# Fitting a nanobody to a DUF3024 domain

How can one binder satisfy a surface that mixes oily side chains with charged ones? This site on a DUF3024 domain-containing protein from Acidiferrobacter sets tryptophans and isoleucines among arginines and histidines, across several strands and their loops. A nanobody has to cover the nonpolar parts while leaving the charges either paired or in water. Every structure and outcome here is computed, so experiments might tell a different story.

Target sequence: MNDLVAPPIHPNDVDRRRILRLLKNRRRYRYVTPTVLPGPEGYIVRSPCCSRTVDSAGGVIDVAWLRFRSGHNVWHLYRRDHITDAWVIQSAQPSLAEAVAELNDDPARVYWA

Starting nanobody: QVQLQESGGGLVQAGGSLRLSCAASGNILGLIGMGWYRQAPGKEREFVAGIEPLGFTDYADSVKGRFTISRDNAKNTVYLQMNSLKPEDTAVYYCAVKKAVPTGNTRFYYYWGQGTQVTVSS

Folding the sequences together gives this model.
């Protein structure tokens, strides 16, 4: 692979903590404590499972992957499909705050389960 | 386990055109992107073009305006239309796909095709 570019801007600890702060504005599931981990070119949000059909034991599941596309200066937001265990893209947002806002609102109910 | 089937390489005169195809099969759910890399003799493999879901495309500067990447989602096939070919485009062209790995990993997994030779003669 060509490694000629500078280290990726994301993940970094500052924005990881910013995402965690922004997640406090969730519309639903405020009784669980999510975590934010580094992921490829971004961050992976995990949470205790809110659905017994996804994880009947209530264990921690992948909720979302926030990925920064530096060439296009946009954030891709992925959901985790727990049946196929794949990351599925949901949208592209112009800023981190807007990507987290979609995750917090979850209008299609596809992130938090 | 992703399988990649490349086709469309060959010999063409400078100024000519070729269209490369790459069909992906197997465990193709969750592909993050598909694209093309190339490697000329004595050189490192370099990025040529890539396409991601929602229609985002990227091109190496050396091919912008001459090459167009596209995808047929129903066939899980990516195409590279190469126009205005130059002798310096001569290389083995590799189809590549990438997938994200499970939680905690900051790297992508890449799956590579066998490569197809493109030779541009003057």
């Amino acid at each position: 692979m060509n490694d000629l570019v500078a280290p990726p801007i994301h993940p970094n600890d500052v924005d990881r903590r910013r995402i965690l702060r922004l997640l406090k504005n969730r519309r639903r599931y405020r009784y669980v404590t999510p975590t934010v981990l580094p992921g490829p070119e971004g961050y992976i949000v995990r949470s205790p499972c809110c659905s017994r059909t996804v994880d009947s034991a209530g264990g921690v599941i992948d909720v979302a992957w926030l990925r920064f596309r530096s060439g296009h200066n946009v954030w891709h937001l992925y959901r985790r499909d727990h049946i196929t265990d794949a990351w599925v893209i949901q949208s592209a947002q112009p800023s981190l705050a807007e990507a987290v806002a979609e995750l917090n609102d979850d209008p299609a109910r596809v992130y938090w389960a | 386990q992703v399988q990649l089937q490349e086709s469309g390489g060959g010999l063409v005169q400078a100024g000519g055109s070729l269209r490369l195809s790459c069909a992906a099969s197997g465990n193709i759910l969750g592909l993050i992107g598909m694209g093309w890399y190339r490697q000329a003799p004595g050189k490192e493999r370099e990025f040529v073009a890539g396409i991601e879901p929602l229609g985002f495309t990227d091109y190496a500067d050396s091919v912008k305006g001459r090459f167009t990447i596209s995808r047929d989602n129903a066939k899980n096939t990516v195409y590279l239309q190469m126009n205005s070919l130059k002798p310096e485009d001569t290389a083995v062209y590799y189809c590549a796909v990438k997938k994200a790995v499970p939680t905690g990993n900051t790297r992508f997994y890449y799956y590579w095709g066998q490569g197809t030779q493109v030779t541009v003669s003057s």

Residues are numbered sequentially along each chain, not by an antibody scheme. Every swap is made in the binder, on the best design so far, called the template.

## Trial 1

In CDR2 we swap leucine 54 to phenylalanine and phenylalanine 56 to tyrosine. Leu54 rests on target Ile89 and Ser91, and Phe56 on target His72, Val74, His76 and Ala92. Does this variant lose affinity?

Prediction: No, affinity is roughly preserved, and the template stays. Phe54 adds target Ala92, while Tyr56 keeps only His72 and Val74. Binder Asp58 also loses its polar contacts, so gains and losses may cancel.

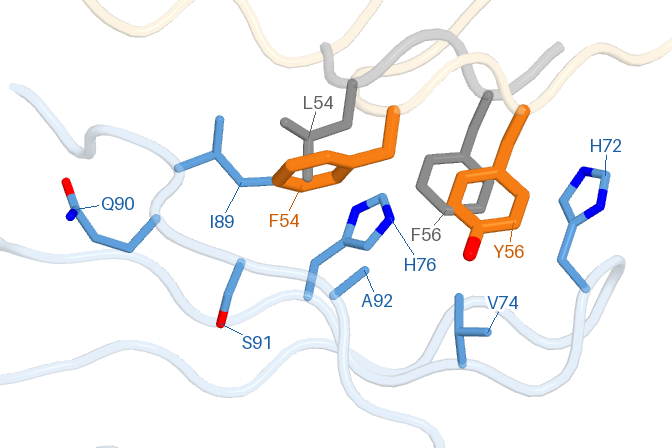
Leucine 54 to phenylalanine and phenylalanine 56 to tyrosine near target His72, Val74 and Ile89, with old side chains gray, new ones orange and target residues blue. Throughout, dashed lines are the polar contacts of just the one model drawn; the discussion ignores those that don't recur across predictions.

## Trial 2

Binder Glu52, in CDR2, forms salt bridges with target Arg67 and Arg69. Glutamate 52 to aspartate: keep or toss?

Prediction: Either, as binding is about the same; the template stays. The shorter acid reaches only Arg69, which suggests that the second bridge is dispensable.

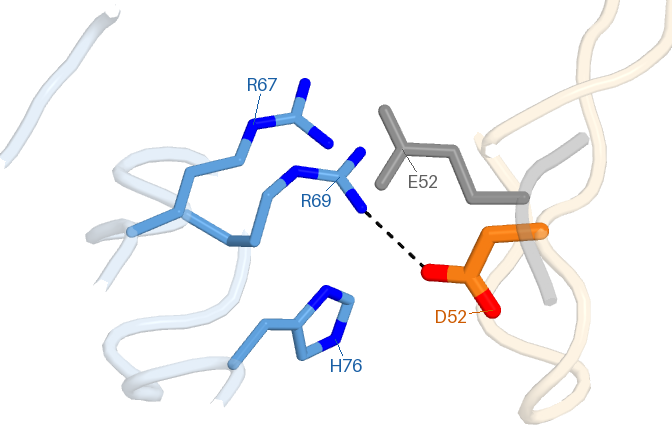
Glutamate 52 to aspartate beside target Arg67, Arg69 and His76.

## Trial 3

In CDR3, Thr103 lies against target Ile44 and Arg46 and hydrogen-bonds to target Asp62. Does binding get worse or better with threonine 103 to isoleucine?

Prediction: Most likely neither, so threonine remains. Isoleucine has no hydroxyl and only grazes Arg46 and Asp62. The threonine's contacts apparently contribute little.

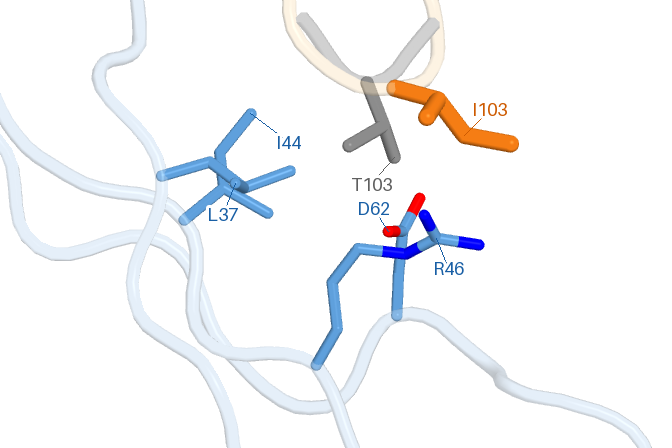
Threonine 103 to isoleucine near target Ile44, Arg46 and Asp62.

## Trial 4

We swap phenylalanine 56 to leucine, alanine 100 to arginine and phenylalanine 108 to methionine. Phe56 covers the patch around target Val74. In CDR3, Ala100 touches target Trp65, and Phe108 meets target Pro40, Glu41, Trp65 and Arg67. Should this variant bind worse than the template?

Prediction: Yes, far worse, and we drop it. No reliable pose emerges. A long cation may fit poorly beside Trp65, but the three effects cannot be separated.

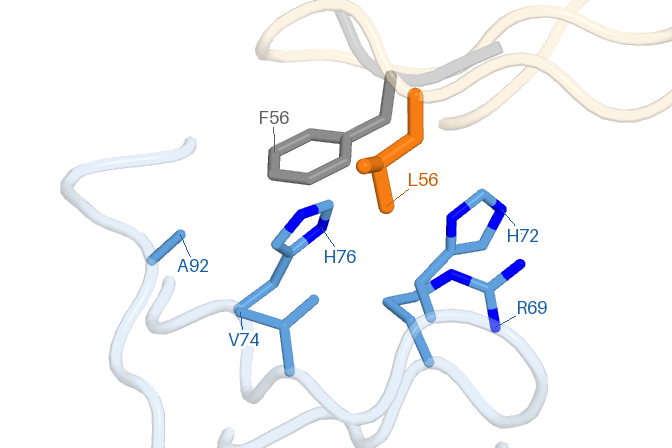
Phenylalanine 56 to leucine near target His72, Val74 and His76.

## Trial 5

Gly104, in CDR3, just brushes target Pro38. Is glycine 104 to serine harmful or helpful to the complex?

Prediction: Roughly neutral, so glycine stays. Serine skims target Arg46. Binder Leu29 and Pro102 gain packing, while binder Glu52 and Asp58 each lose a salt bridge, perhaps an even trade.

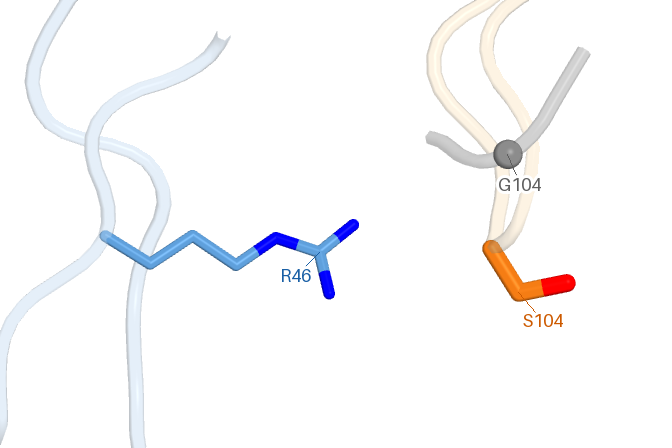
Glycine 104 to serine near target Arg46, with the old binder laid onto the new pose.

## Trial 6

Lys98, in CDR3, sits close to another positive charge, target Arg67. Does swapping lysine 98 to glutamate cost affinity?

Prediction: Yes, a great deal, so lysine stays. The variant cannot be placed with confidence. Simple charge pairing would favor glutamate, and the contacts do not explain the result.

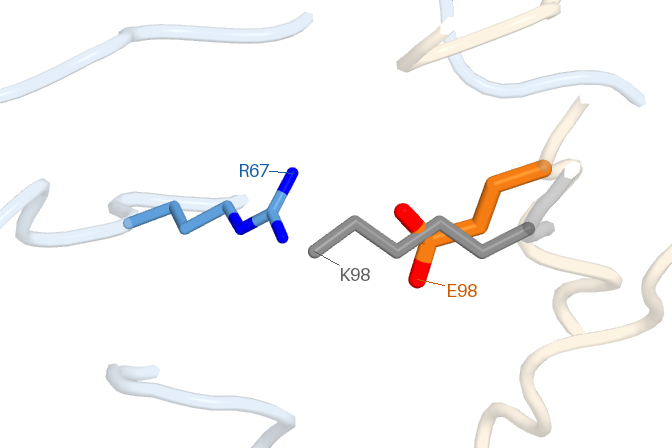
Lysine 98 to glutamate beside target Arg67.

## Trial 7

Binder Glu52 pairs with target Arg67 and Arg69, while binder Ala100 and Phe108 share target Trp65. Glutamate 52 to lysine, alanine 100 to lysine and phenylalanine 108 to leucine: keep or toss?

Prediction: Toss; binding worsens sharply, with no dependable pose. Repulsion between the new lysines and the target's arginines is plausible, though no swap is isolated here.

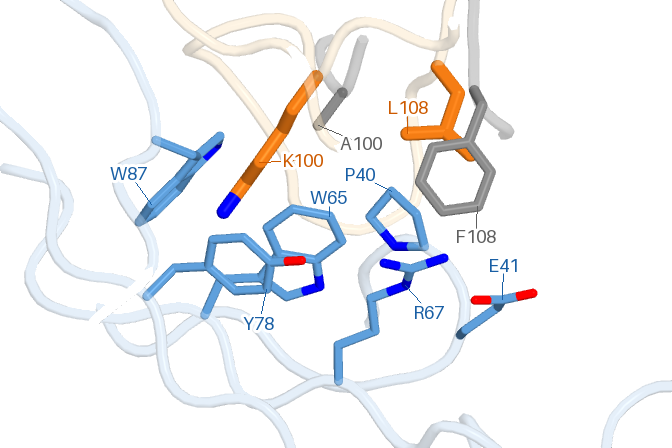
Phenylalanine 108 to leucine and alanine 100 to lysine, laid onto the template's pose near target Pro40, Trp65 and Arg67.

## Trial 8

We swap glutamate 52 to threonine, threonine 103 to tyrosine and asparagine 105 to tryptophan. Glu52 bridges the target's arginines, Thr103 bonds to target Asp62, and Asn105 grazes target Gly39 and Pro40. Does binding get worse or better?

Prediction: Much worse, most likely, and the template stands. The pose is uncertain. Losing the acid, crowding CDR3 with large rings, or both could be responsible.

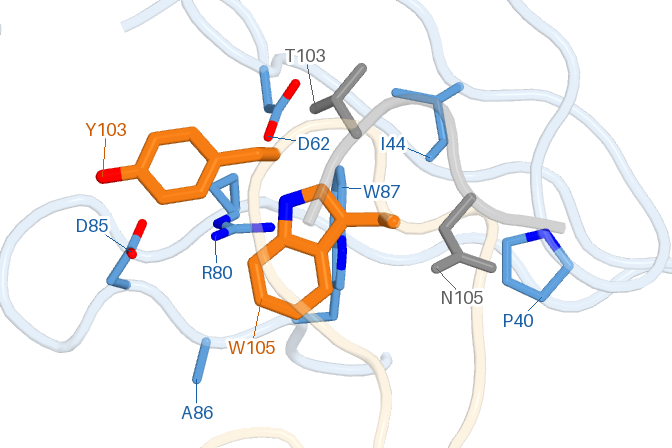
Asparagine 105 to tryptophan and threonine 103 to tyrosine, laid onto the template's pose near target Pro40, Asp62 and Trp87.

## Trial 9

Binder Phe108 spreads across target Pro40, Glu41, Trp65 and Arg67. Should phenylalanine 108 to leucine, on its own, weaken binding?

Prediction: No, it should bind better, and it becomes the template. Leucine keeps the nonpolar partners, Pro40 and Trp65, and leaves the charged ones. Elsewhere, binder Pro102 meets target Arg80, and the backbone of binder Gly104 bonds to target Arg46, although binder Asp58 loses its salt bridge. The smaller side chain may let CDR3 settle more comfortably.

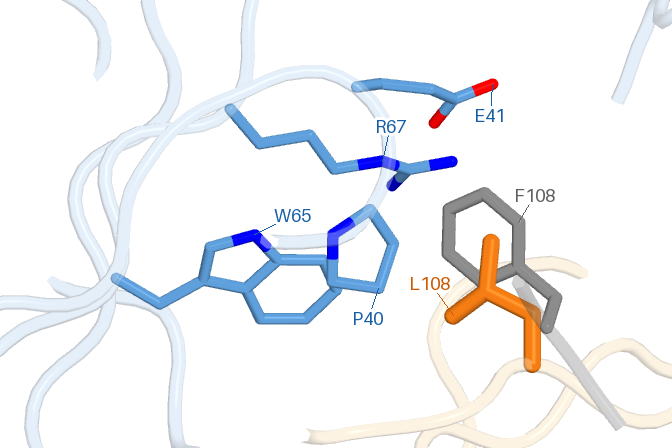
Phenylalanine 108 to leucine among target Pro40, Glu41, Trp65 and Arg67.

## Trial 10

In CDR3 we swap threonine 106 to proline, leucine 108 to phenylalanine and tyrosine 110 to phenylalanine. Thr106 touches target Pro40 and hydrogen-bonds to target Trp87, Leu108 meets target Pro40 and Trp65, and Tyr110 bonds to target Asp3. Is the combination harmful or helpful?

Prediction: Harmful, so we discard it. Pro106 keeps only Pro40, Phe108 regains its earlier contacts, and Phe110 has no steady partner. Undoing the leucine probably contributes, as may the lost hydrogen bonds.

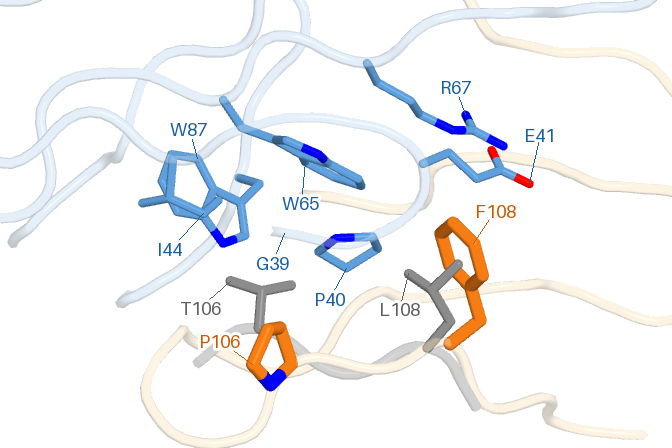
Leucine 108 to phenylalanine and threonine 106 to proline near target Pro40, Trp65 and Trp87.

## Trial 11

In CDR1, Ile32 presses against target Trp65, Arg67 and Tyr78. Does swapping isoleucine 32 to valine cost affinity?

Prediction: No, it gains affinity, and valine joins the template. The same partners remain. A side chain one carbon smaller might fit more easily, but the contacts do not show why.

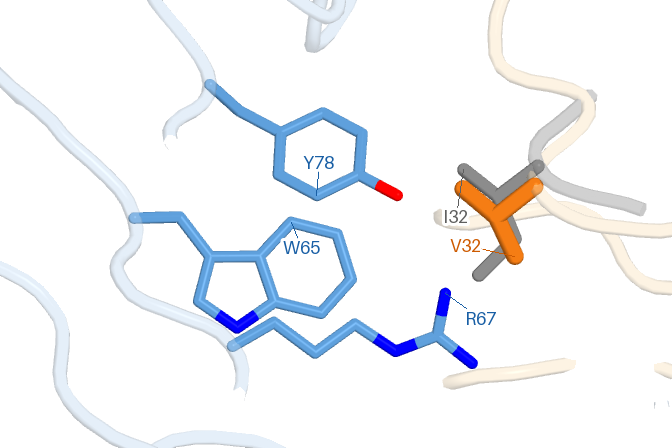
Isoleucine 32 to valine against target Trp65, Arg67 and Tyr78.

## Trial 12

Binder Glu52 now pairs with target Arg69 and bonds to the backbone of target Met1. Binder Ala100 touches target Trp65, and binder Pro102 touches target Arg80. Glutamate 52 to aspartate, alanine 100 to leucine and proline 102 to methionine: keep or toss?

Prediction: Keep; binding improves, and all three enter the template. Asp52 holds Arg69, which binder Asp58 also regains. Leu100 spans target Pro40, Trp65 and Trp87, and Met102 joins it on Trp87. Since aspartate alone is neutral in trial 2, fuller hydrophobic coverage is the likelier cause.

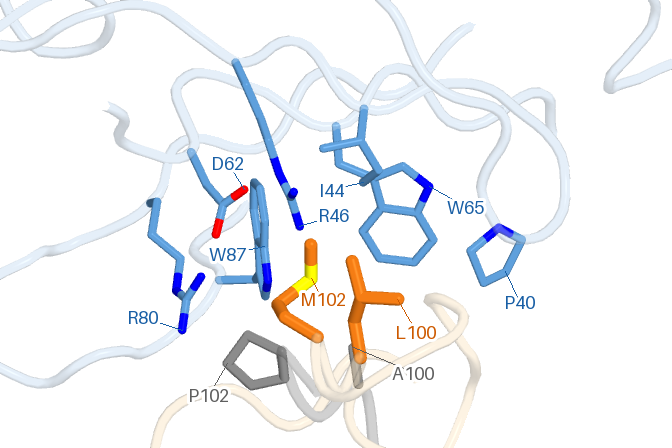
Proline 102 to methionine and alanine 100 to leucine near target Pro40, Trp65 and Trp87.

## Trial 13

Binder Asp52 pairs with target Arg69, and binder Phe56 covers target His72, Val74 and His76. Does binding get worse or better with aspartate 52 to glycine and phenylalanine 56 to methionine?

Prediction: Far worse, most likely, so neither is kept. There is no trustworthy pose. Removing a charge and a flat ring together may leave CDR2 poorly anchored.

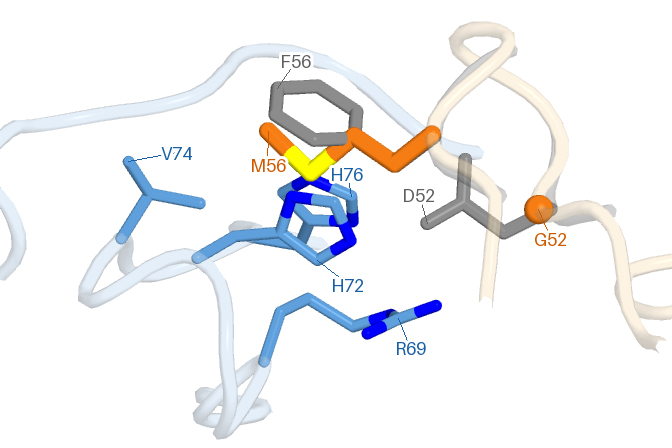
Phenylalanine 56 to methionine and aspartate 52 to glycine, laid onto the template's pose near target Arg69, His72 and His76.

## Trial 14

Asp58, in CDR2, forms a salt bridge with target Arg69 and a hydrogen bond with target His72. Should the aspartate 58 to tyrosine variant bind worse than the template?

Prediction: Yes, much worse, and aspartate stays. No convincing complex forms. Both contacts vanish in trial 1 without a net penalty, so the ring's bulk or the missing negative charge may matter more than either bond.

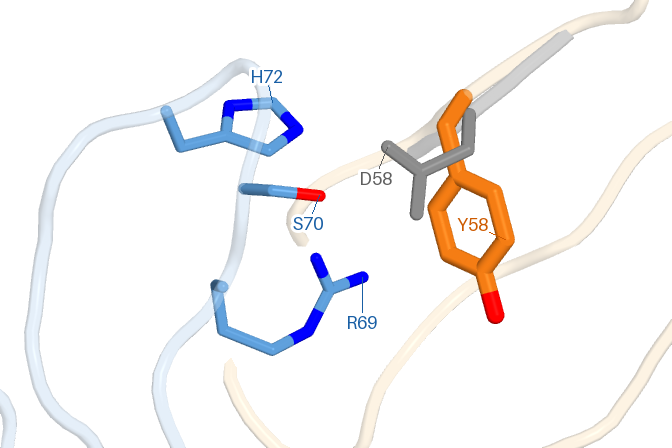
Aspartate 58 to tyrosine, laid onto the template's pose near target Arg69, Ser70 and His72.

## Trial 15

We swap glycine 30 to threonine, aspartate 52 to histidine and leucine 100 to serine. Gly30, in CDR1, skims target Ala86 and Trp87, Asp52 holds target Arg69, and Leu100 covers target Pro40, Trp65 and Trp87. Is this harmful or helpful?

Prediction: Very harmful, and the template is unchanged. The binder's placement is unresolved. Giving up both an acid and a hydrophobic side chain could explain this, while the threonine's role is unknown.

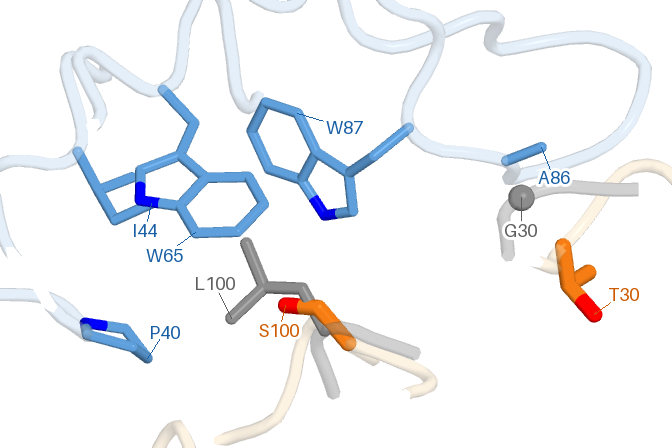
Leucine 100 to serine and glycine 30 to threonine, laid onto the template's pose near target Trp65, Ala86 and Trp87.

## Trial 16

Binder Phe56 lies on target His72, Val74 and His76, and binder Thr106 now rests on target Ile44. Do we lose affinity with phenylalanine 56 to tyrosine and threonine 106 to proline?

Prediction: No, affinity rises, and this becomes the template. Both positions keep their partners, and binder Met102 gains target Asp62. Proline may stiffen CDR3 in a useful shape. Each swap also appears in an earlier combination that brings no gain, so context seems to matter, and neither earns sole credit.

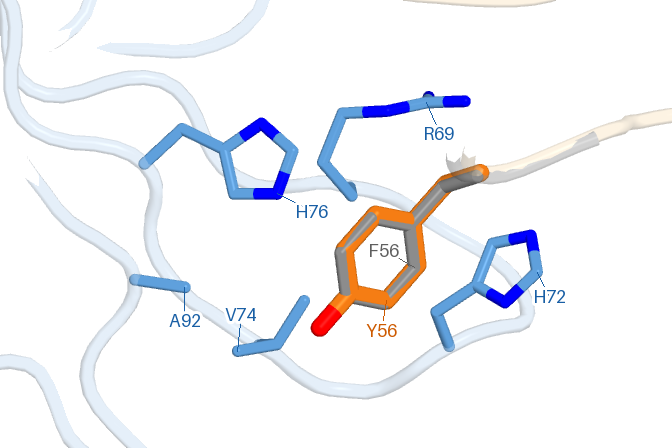
Phenylalanine 56 to tyrosine against target His72, Val74 and His76.

## Trial 17

Binder Asp58 engages target Arg69 and His72, and binder Leu100 sits on target Pro40, Trp65 and Trp87. Aspartate 58 to tyrosine and leucine 100 to asparagine: keep or toss?

Prediction: Toss; binding worsens greatly, and no pose is credible. Trial 14 suggests that the tyrosine is enough to do this, so any extra cost of a polar amide beside the tryptophans stays hidden.

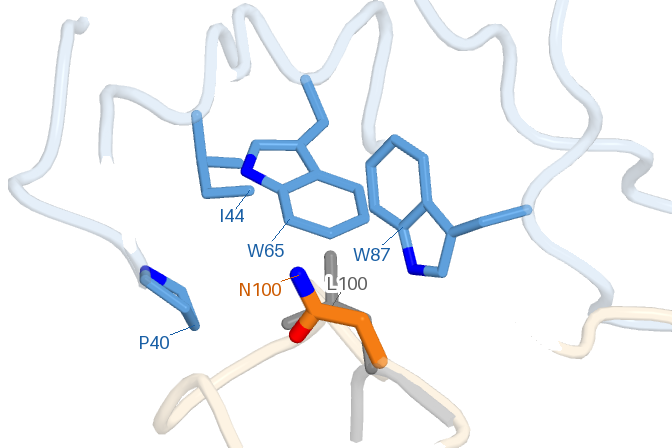
Leucine 100 to asparagine, laid onto the template's pose near target Pro40, Trp65 and Trp87.

## Trial 18

Binder Leu100 covers target Pro40, Trp65 and Trp87, and binder Pro106 touches target Ile44. Does binding get worse or better with leucine 100 to valine and proline 106 to serine?

Prediction: Much worse, most likely, so the template stays. Valine keeps leucine's partners, but serine makes only glancing contact, and binder Met102 loses target Ile44, Asp62 and Trp87. A shorter side chain and a looser backbone may together unseat the loop between them.

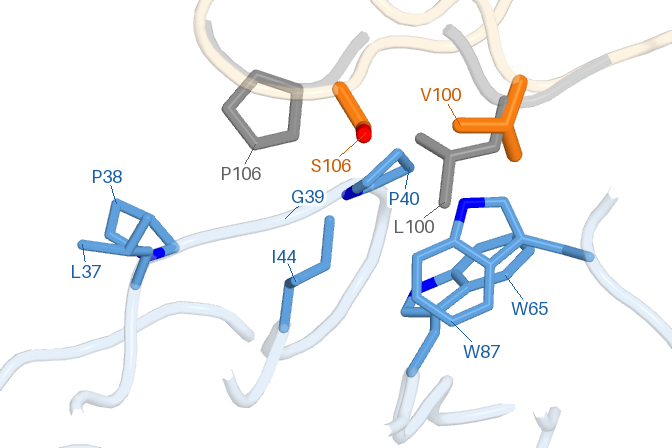
Leucine 100 to valine and proline 106 to serine near target Pro40, Ile44, Trp65 and Trp87.

## Trial 19

Leu29, in CDR1, rests on target Thr84, and binder Asp52 pairs with target Arg69. Should leucine 29 to valine with aspartate 52 to threonine bind worse than the template?

Prediction: Yes, far worse, and we drop both. The variant has no well-defined pose. The missing acid is the likelier cause, since every variant lacking it fares badly, though always alongside other swaps.

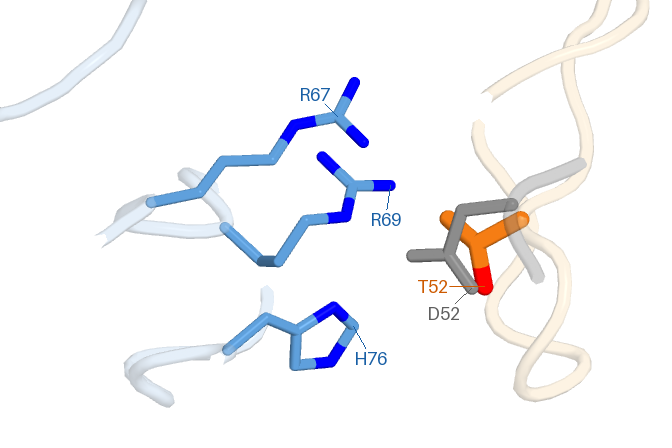
Aspartate 52 to threonine, laid onto the template's pose near target Arg67, Arg69 and His76.

## What this target wants

The best design comes from trial 16 and is predicted to bind far better than the start. Its changed residues are Val32, Asp52, Tyr56, Leu100, Met102, Pro106 and Leu108.

Final nanobody: QVQLQESGGGLVQAGGSLRLSCAASGNILGLVGMGWYRQAPGKEREFVAGIDPLGYTDYADSVKGRFTISRDNAKNTVYLQMNSLKPEDTAVYYCAVKKLVMTGNPRLYYYWGQGTQVTVSS

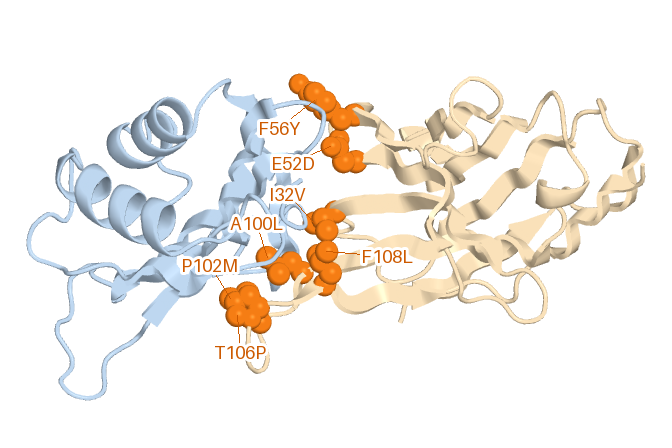
The final complex, with the target pale blue, the binder pale orange and side chains that differ from the start as orange spheres.

In CDR2, the predictions favor acids facing target Arg69: aspartate or glutamate at binder position 52, and aspartate at 58. They also favor keeping an aromatic ring at 56 over target His72, Val74 and His76, with binder Pro53 and Leu54 covering target Ile89.

In CDR3, they favor nonpolar side chains of suitable size. Binder Leu100, Met102 and Pro106 together cover target Pro40, Ile44, Trp65 and Trp87. More bulk does not always help, since leucine is preferred to phenylalanine at 108, as is valine to isoleucine at 32 in CDR1. Positions 103 and 104 each tolerate a modest swap.

The predictions argue against tyrosine at binder position 58 and against glutamate at 98, despite the nearby target arginine. On the weaker evidence of combined swaps, they also favor avoiding loss of the acid at 52, polar or charged side chains at 100, and trimming Leu100 while giving up Pro106.